# Substitutions in a minibinder against an Erythrobacter DUF2750 protein

The starting design was a 77-residue minibinder that laid its first helix and first strand against a DUF2750 domain-containing protein from Erythrobacter.

Target sequence: MSWSLSKHEEEALLAAAGHLRYEYFVKKTCDEERLFSLWGDGWVLATDTAGNPLVPVWPHSAFAERCAVEAWKDCTPREIPVLDWLRSWTPELVTEGQSVAVFPISGDLGVLVDPQRLAVDLRAELAKY

Starting binder: MSQAELMRAIHAAFAEIADENGLGVQVLGRGKSSDDSGSRSSRGRIYIFYVRFYARNDDDDDDDEPLFVLTIYIYYR

Here is the predicted structure of the unmutated complex.
């Protein structure tokens, strides 16, 4: 069950710096117990400037959908339960040497974080509930 | 070869030539269903990669629009 995103909230987040989007992502992902990436017959990936593969993640499908342009035009948001992220995705990303791009927007990949660090932050937030 | 390994290789293949021409490079990927999708594995996998080349100056970097894009289709068995 997804929560409704107000237009004011959406505009504020699109204007926010990456570290503010990161904090929002951690809180909302834990509140809703799910996060989103893009799917187009497989999960999408990007690289940073050094060529390191990045998994993009968003706190709401609307933001993922905004990034479904150009290369990702026909991709759609797909939900990942937060527990699946912690138990399945995180270990695999560590093994594959992949990082996470948290809450990218047009022209800004957001905070690039190591998957173990993101897992620590998510677990710390989950412990508050 | 995983999608991530292919992206590293593709980026590496173009990074030097892009740098020699004052360009940055970013690779975006999408592909067929992964084995981890919770459904049966796909066969005849196709990965699609977009190699975006962009100028590395600050004249017009607010747009972050690429100068050109190469599209690469990789079929594997």
């Amino acid at each position: 069950m997804s929560w409704s995103l107000s237009k004011h909230e959406e505009e504020a987040l699109l204007a926010a710096a990456g570290h503010l989007r990161y904090e929002y992502f951690v809180k909302k992902t834990c509140d809703e117990e799910r996060l989103f990436s893009l799917w187009g017959d497989g999960w999408v990936l990007a690289t940073d400037t050094a060529g390191n593969p990045l998994v993009p993640v968003w706190p709401h499908s609307a933001f993922a959908e905004r990034c479904a342009v150009e290369a990702w035009k026909d991709c759609t948001p797909r939900e990942i339960p937060v527990l699946d992220w912690l138990r399945s995705w995180t270990p695999e990303l560590v093994t594959e040497g992949q990082s996470v791009a948290v809450f990218p927007i047009s022209g800004d990949l957001g905070v690039l974080v190591d998957p173990q660090r993101l897992a620590v932050d998510l677990r710390a937030e989950l412990a508050k509930y | 070869m995983s999608q991530a390994e292919l992206m590293r290789a593709i980026h590496a293949a173009f990074a030097e030539i892009a740098d020699e021409n004052g360009l940055g490079v970013q690779v975006l990927g999408r592909g067929k269903s992964s084995d981890d999708s919770g459904s049966r594995s796909s066969r005849g996998r196709i990965y699609i990669f977009y190699v975006r080349f962009y100028a590395r100056n600050d004249d017009d970097d607010d747009d972050d629009e690429p100068l050109f894009v190469l599209t690469i289709y990789i079929y594997y068995r």

The binder's strand paired with a target strand, Val27 and Gly29 making backbone hydrogen bonds to target Thr47 and Leu45. From the helix, Met7 covered target Leu45, Ala46 and Thr47, while Ala4 and Arg8 rested on target Pro53.

All structures and effects here come from computational prediction, not measurement. Each round modified the template, meaning the best design so far. Residues belong to the binder unless labelled as the target's.

## Round 1: Gln26Ile + Ser33Glu

This change seemed to do nothing for predicted binding. Gln26 had hydrogen-bonded to the backbone of target Thr47, whereas Ile26 packed against target Thr49, perhaps compensating. Glu33 lost serine's backbone pairing with target Asp41.

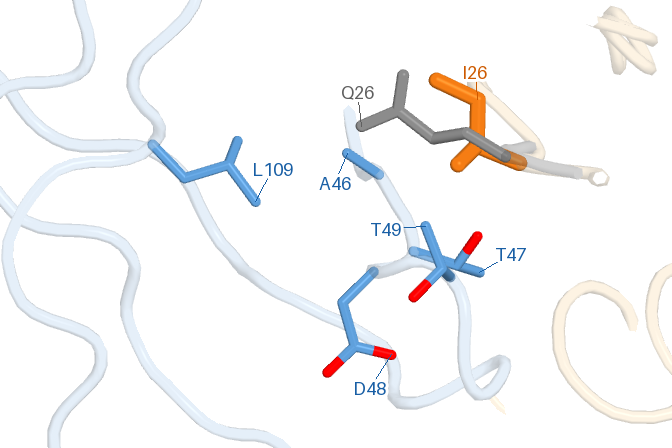
Gln26Ile near target Thr47 and Thr49, with the old side chain gray, the new one orange and target residues blue. The close-ups each come from a single predicted structure, whose polar contacts are dashed; only those that persist from model to model count as bonds in the text.

## Round 2: Leu28Glu + Tyr50Phe

With these substitutions, the predicted outcome was a decline. Leu28 had packed against target Ala46, Ala71 and Trp72, and Tyr50 against target Ala71. The variant could not be placed reliably, but burying a carboxylate in that nonpolar patch would plausibly be costly.

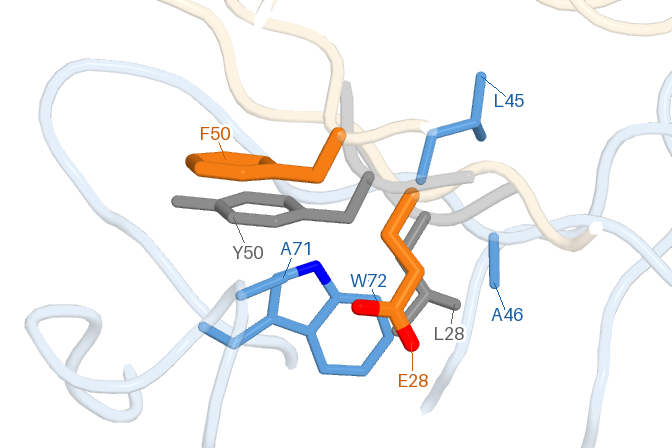
Leu28Glu + Tyr50Phe beside target Ala46, Ala71 and Trp72.

## Round 3: Gly31His + Lys32His

This pair probably loosened binding, according to the prediction. Gly31 had grazed the target's Gly40 to Gly42 loop, and Lys32 had paired backbones with target Asp41. Without a trustworthy pose, neither histidine could be singled out.

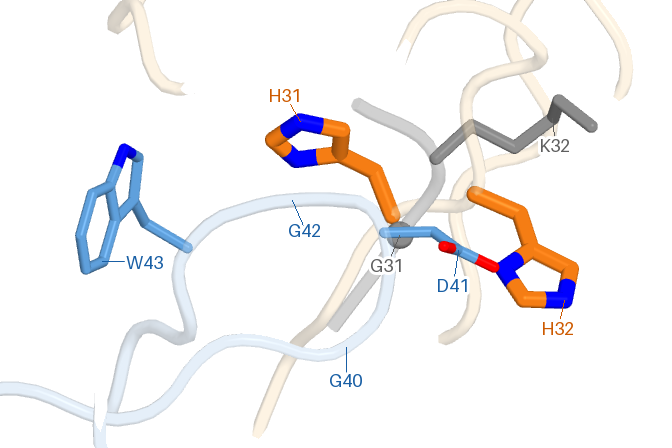
Gly31His + Lys32His along target Gly40 to Trp43.

## Round 4: Gln26Ile + Asp64Gly

The change appeared neutral in the model. Ile26 again traded a hydrogen bond for packing against target Thr49, and Gly64 gave up aspartate's contact with target Gly107. Neither original contact looked essential.

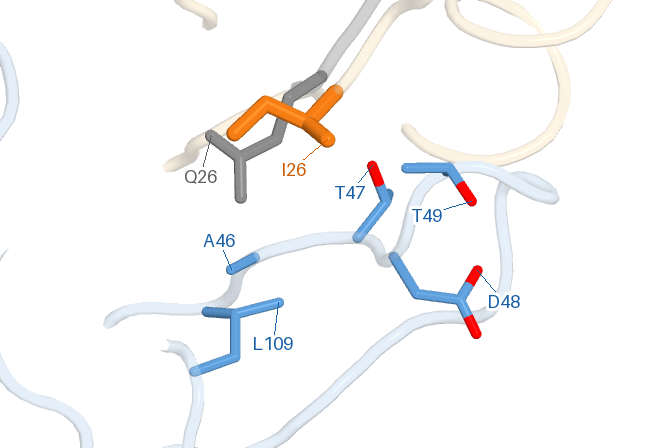
Gln26Ile beside target Thr47, Asp48 and Thr49.

## Round 5: Gln3Asn + Arg8Ala

Both side chains were shortened, and predicted binding stayed about level. Asn3 only brushed target Leu45, where glutamine had packed. Ala8 lost arginine's contact with target Pro53 and its hydrogen bond to target Gly97. His11 gained packing against target Thr47, possibly offsetting this.

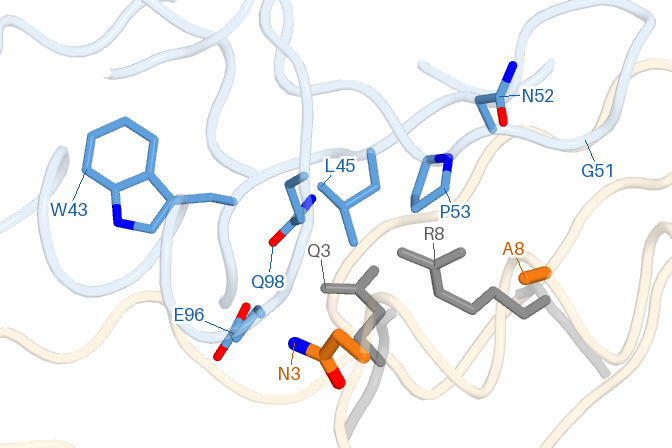
Gln3Asn + Arg8Ala near target Leu45, Gly51 and Pro53.

## Round 6: Met7Glu + Gly29Lys

These substitutions were expected to leave the binder holding less tightly. Met7 had covered the target strand, and the Gly29 backbone had bonded to target Leu45 and Trp72. The new pose was uncertain, though charge and bulk probably suited this close junction poorly.

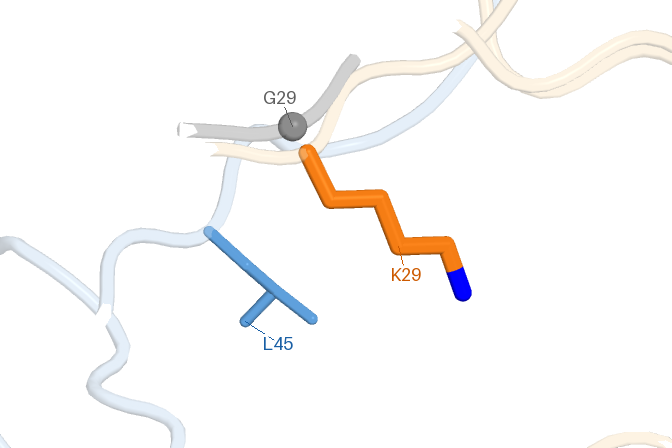
Gly29Lys beside target Leu45, with the variant laid onto the earlier pose.

## Round 7: Gly31Gln + Tyr47Phe

This change seemed to help predicted binding, and it became the template. Where glycine had hardly made contact, Gln31 paired backbones with target Trp43 and hydrogen-bonded to target Gln98. Position 47 made no steady contact before or after, so Gln31 was the likelier contributor, though it was not tested alone.

The pose also shifted. Gln3 moved from target Leu45 to target Glu96, Ala4 gained a backbone bond to that glutamate, and Met7 left target Ala46.

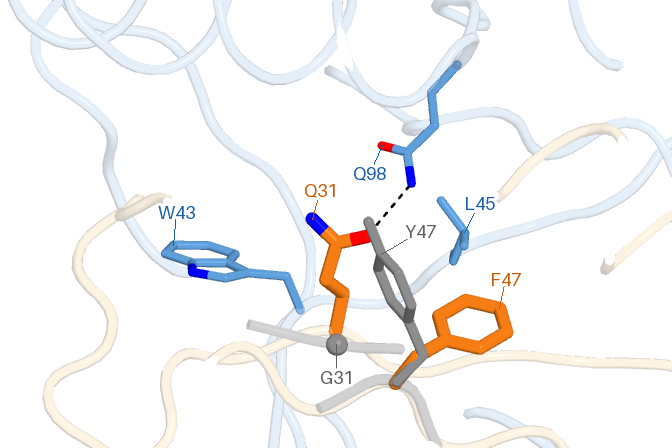
Gly31Gln + Tyr47Phe with target Trp43, Leu45 and Gln98, the old binder laid onto the new pose.

## Round 8: Ala4Pro + Asp36Glu

On the new template, this pair brought a large predicted decline, with no dependable pose. Ala4 had touched target Pro53 and Gly97 and bonded to the backbone of target Glu96. Proline lacks an amide hydrogen, which may have broken that bond. Glu36 kept a negative charge where aspartate had sat near target Asp41.

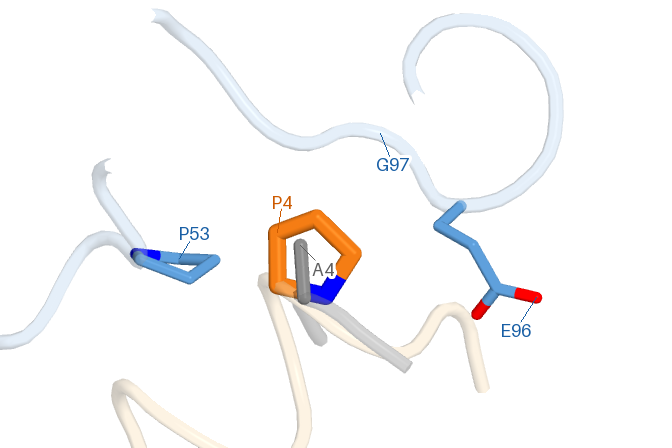
Ala4Pro beside target Pro53, Glu96 and Gly97.

## Round 9: Arg8Met + Lys32His

Modelled binding was much weaker with these substitutions, and the placement unclear. Arg8 had hydrogen-bonded to target Asn52, and Lys32 had formed a salt bridge with target Asp41. Methionine and a mostly neutral histidine would likely replace neither interaction.

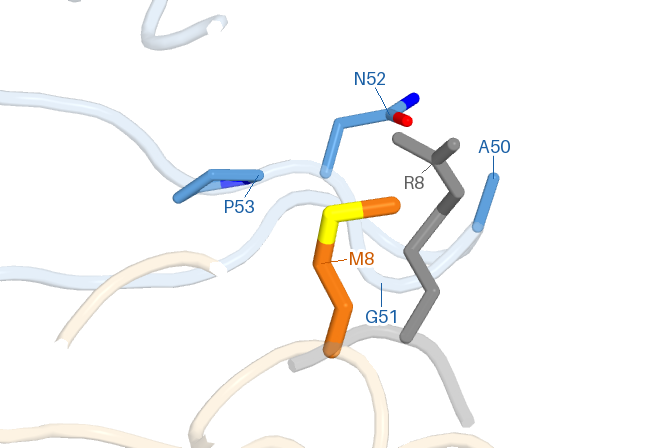
Arg8Met near target Asn52 and Pro53.

## Round 10: Gln3Tyr + Gln31Tyr

The change appeared to hurt in the prediction. Gln3 had rested on target Glu96, and Gln31 had bonded to target Trp43 and Gln98. Aromatic rings may have fitted worse than flexible amides, but no reliable structure showed this.

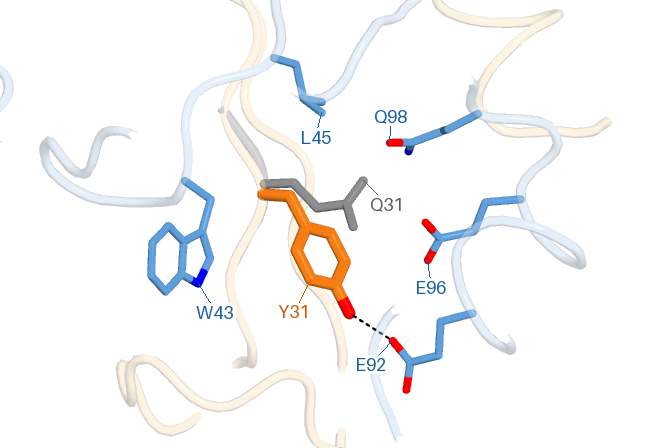
Gln31Tyr near target Trp43, Leu45 and Gln98.

## Round 11: Val27Gly + Gln31Met

After these substitutions, computed binding fell sharply and the pose was unresolved. Glycine could have loosened the strand where the Val27 backbone bonded to target Thr47. Methionine resembles glutamine in size but lacks its amide for bonding to target Gln98.

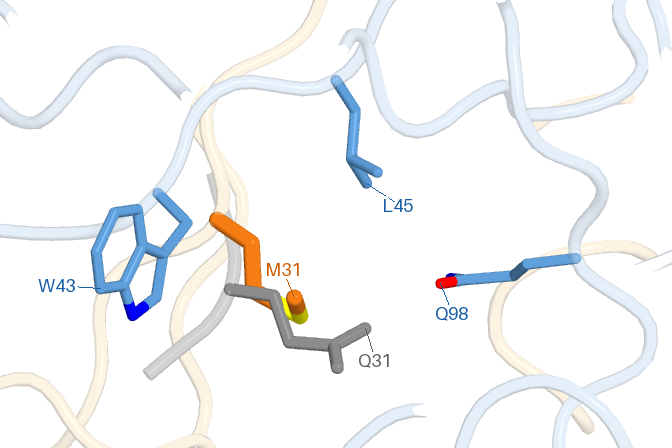
Gln31Met with target Trp43, Leu45 and Gln98.

## Round 12: Gln3His + Val27Gln

This pair probably left binding far looser, judging by the model. Gln3 had contacted target Glu96, and Val27 target Thr47, but their replacements could not be located confidently. Losing valine's strand-favoring branched shape was one possible cause.

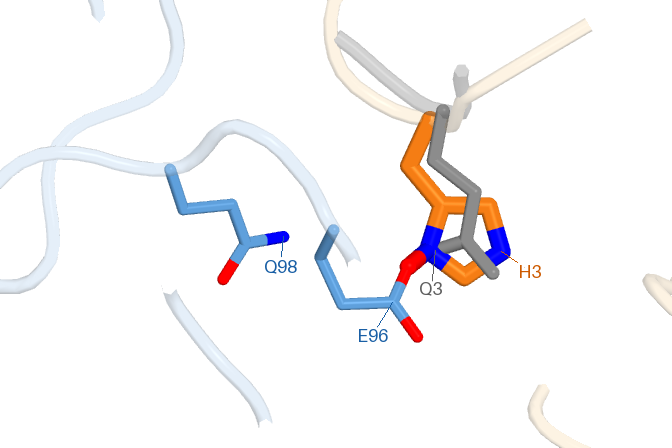
Gln3His beside target Glu96 and Gln98.

## Round 13: Leu28Phe + Ser42Val

The change seemed to hurt predicted binding badly. Leu28 had packed against target Ala71, while Ser42 only skimmed target Glu92. Phenylalanine kept the nonpolar character, so shape may have mattered, although no firm pose separated its effect from valine's.

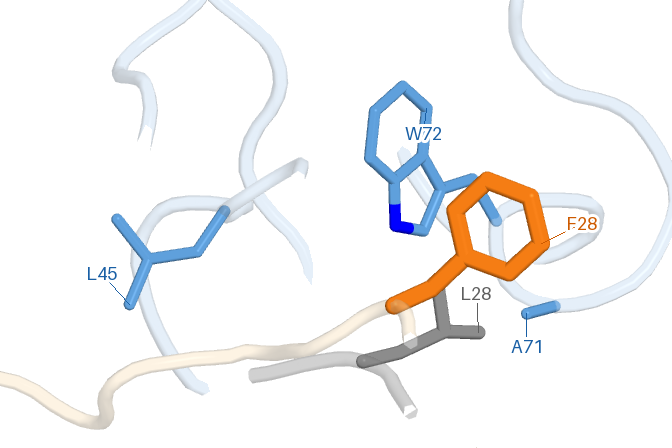
Leu28Phe near target Leu45, Ala71 and Trp72.

## Round 14: Gln3His + Arg40Gly

With this pair, the computed outcome was a steep decline and an uncertain pose. Gln3 had touched target Glu96, and Arg40 had lain against target Trp89 and Glu92. Glycine removed that long side chain and may have made the loop floppier.

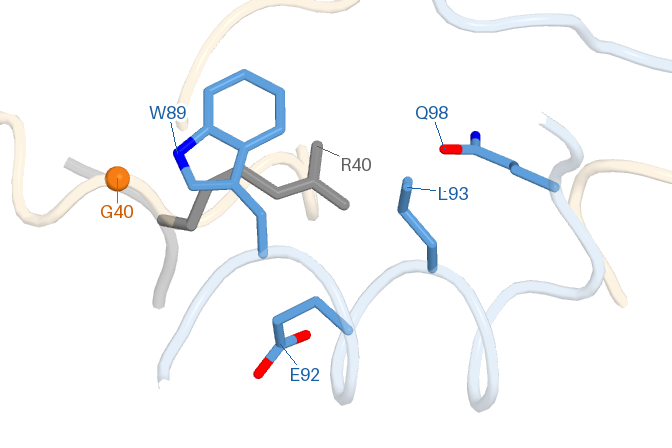
Arg40Gly beside target Trp89 and Glu92.

## Round 15: Val27Ala + Arg30Glu

These substitutions were predicted to weaken binding greatly. Arg30 had hydrogen-bonded to the backbone of target Gly40 and packed against target Gly42 and Val44. The new contacts were unreadable, but glutamate might have repelled target Asp41, and alanine might have destabilized the strand opposite target Thr47.

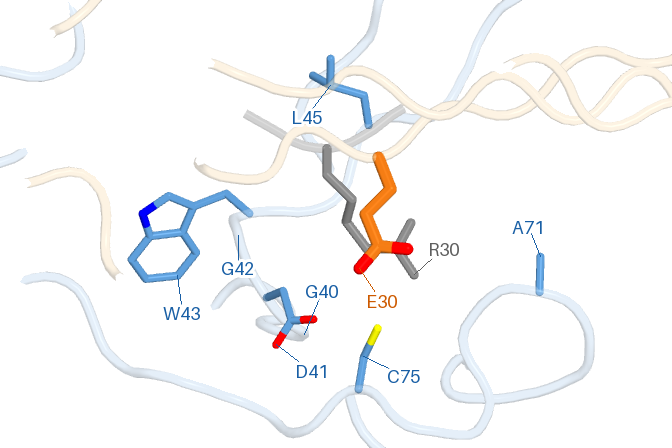
Arg30Glu near target Gly40, Asp41 and Gly42.

## Round 16: Ala9Leu + Gln31Arg

This change appeared very harmful in the model, which found no convincing placement. Ala9 had made no steady target contact. Arginine may have fitted poorly where Gln31 met target Trp43 and Gln98, though leucine could also have disturbed the binder's fold.

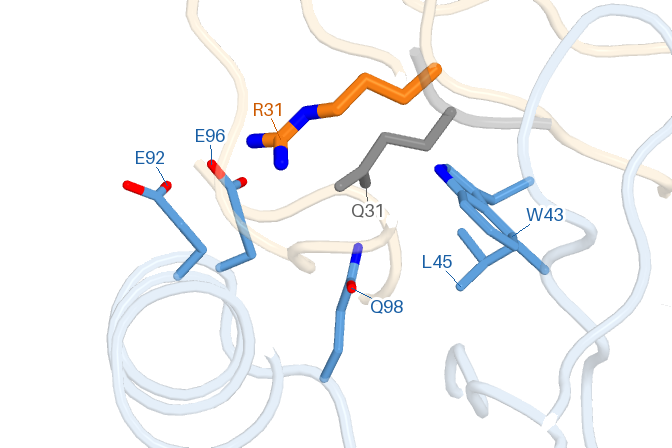
Gln31Arg near target Trp43, Glu96 and Gln98, with the variant laid onto the earlier pose.

## Round 17: Gln3His + Ser42Asn

These went in, and predicted binding dropped heavily, leaving no usable pose. The original residues had met target Glu96 and, faintly, target Glu92. Gln3His had now fared badly with three different partners, which cast suspicion on it without isolating it.

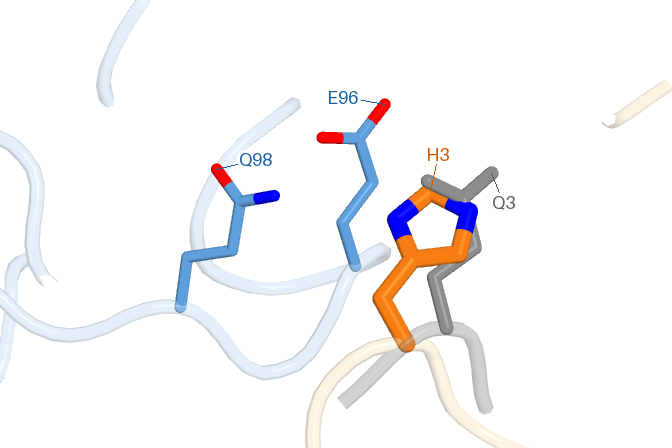
Gln3His near target Glu96 and Gln98.

## Round 18: Lys32Asn + Arg52Phe

The pair probably left a much weaker binder, as computed. Asparagine could not keep lysine's salt bridge with target Asp41, a plausible cost. Arg52 had packed against target Ala71, and the doubtful pose left phenylalanine's role unexplained.

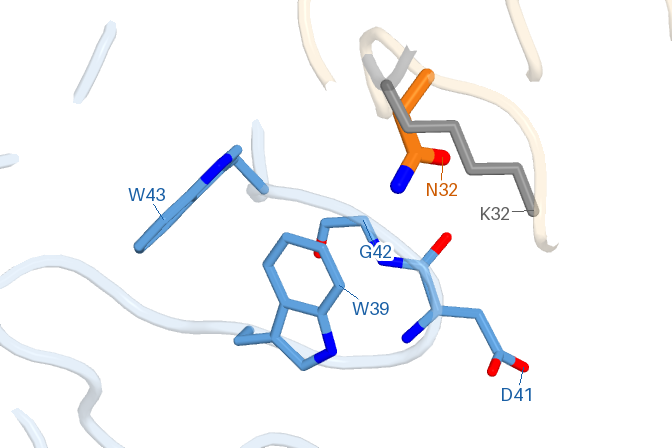
Lys32Asn beside target Asp41 and Gly42.

## Round 19: Met7Ile + Tyr76Glu

This change seemed to help predicted binding greatly, and it was kept. Ile7 retained methionine's contacts with target Leu45, Thr47 and Pro53 and added target Ala46. A stiffer, branched hydrophobe may have seated the helix better. Position 76 made no steady contact either way, but an indirect contribution remained possible.

The pose shifted again. Gln3 and Ala4 released target Glu96, and Ser2 hydrogen-bonded to it instead. Gln3 returned to target Leu45 and bonded to the backbone of target Trp43.

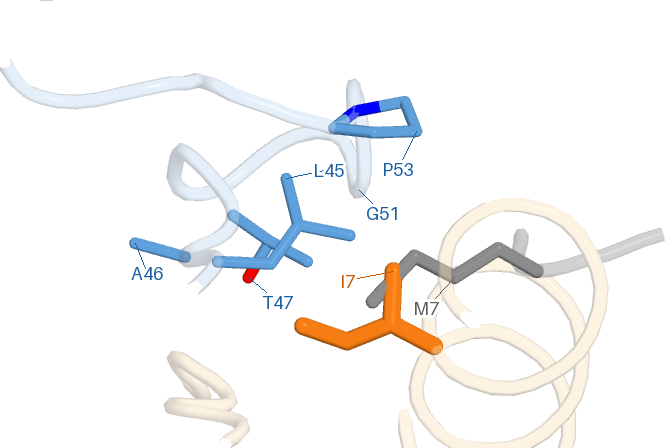
Met7Ile against target Leu45, Ala46, Thr47 and Pro53.

## The final design

The best design carried Met7Ile + Gly31Gln + Tyr47Phe + Tyr76Glu. Its predicted binding was far better than the starting design's, with moderate confidence in the interface.

Final binder: MSQAELIRAIHAAFAEIADENGLGVQVLGRQKSSDDSGSRSSRGRIFIFYVRFYARNDDDDDDDEPLFVLTIYIYER

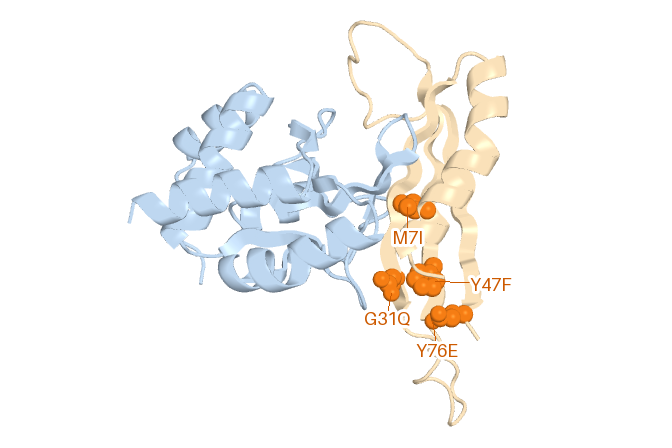
The final complex, with the target pale blue, the binder pale orange and side chains that differ from the start as orange spheres.

## What this target wants

The predictions favored a binder strand paired with target Leu45 and Thr47, with a helix packed alongside. On the strand, that meant branched Val27, small Gly29, and aliphatic Leu28 against target Ala46, Ala71 and Trp72. On the helix, it meant hydrophobic Ile7, small Ala4 by target Pro53, and an amide at position 3. Designs with glutamine at 31 fared best, although it finally only packed against target Gly42, so its earlier hydrogen bonds may not explain the preference.

Positions 8, 26, 33 and 64 tolerated the substitutions tried on the starting design. The predictions disfavored charge at 7, 28 or 29, rings at 3, 28 or 31, proline at 4, and loss of Val27, Arg30, Lys32 or Arg40. Because every substitution came paired with another, each of these preferences remains an inference.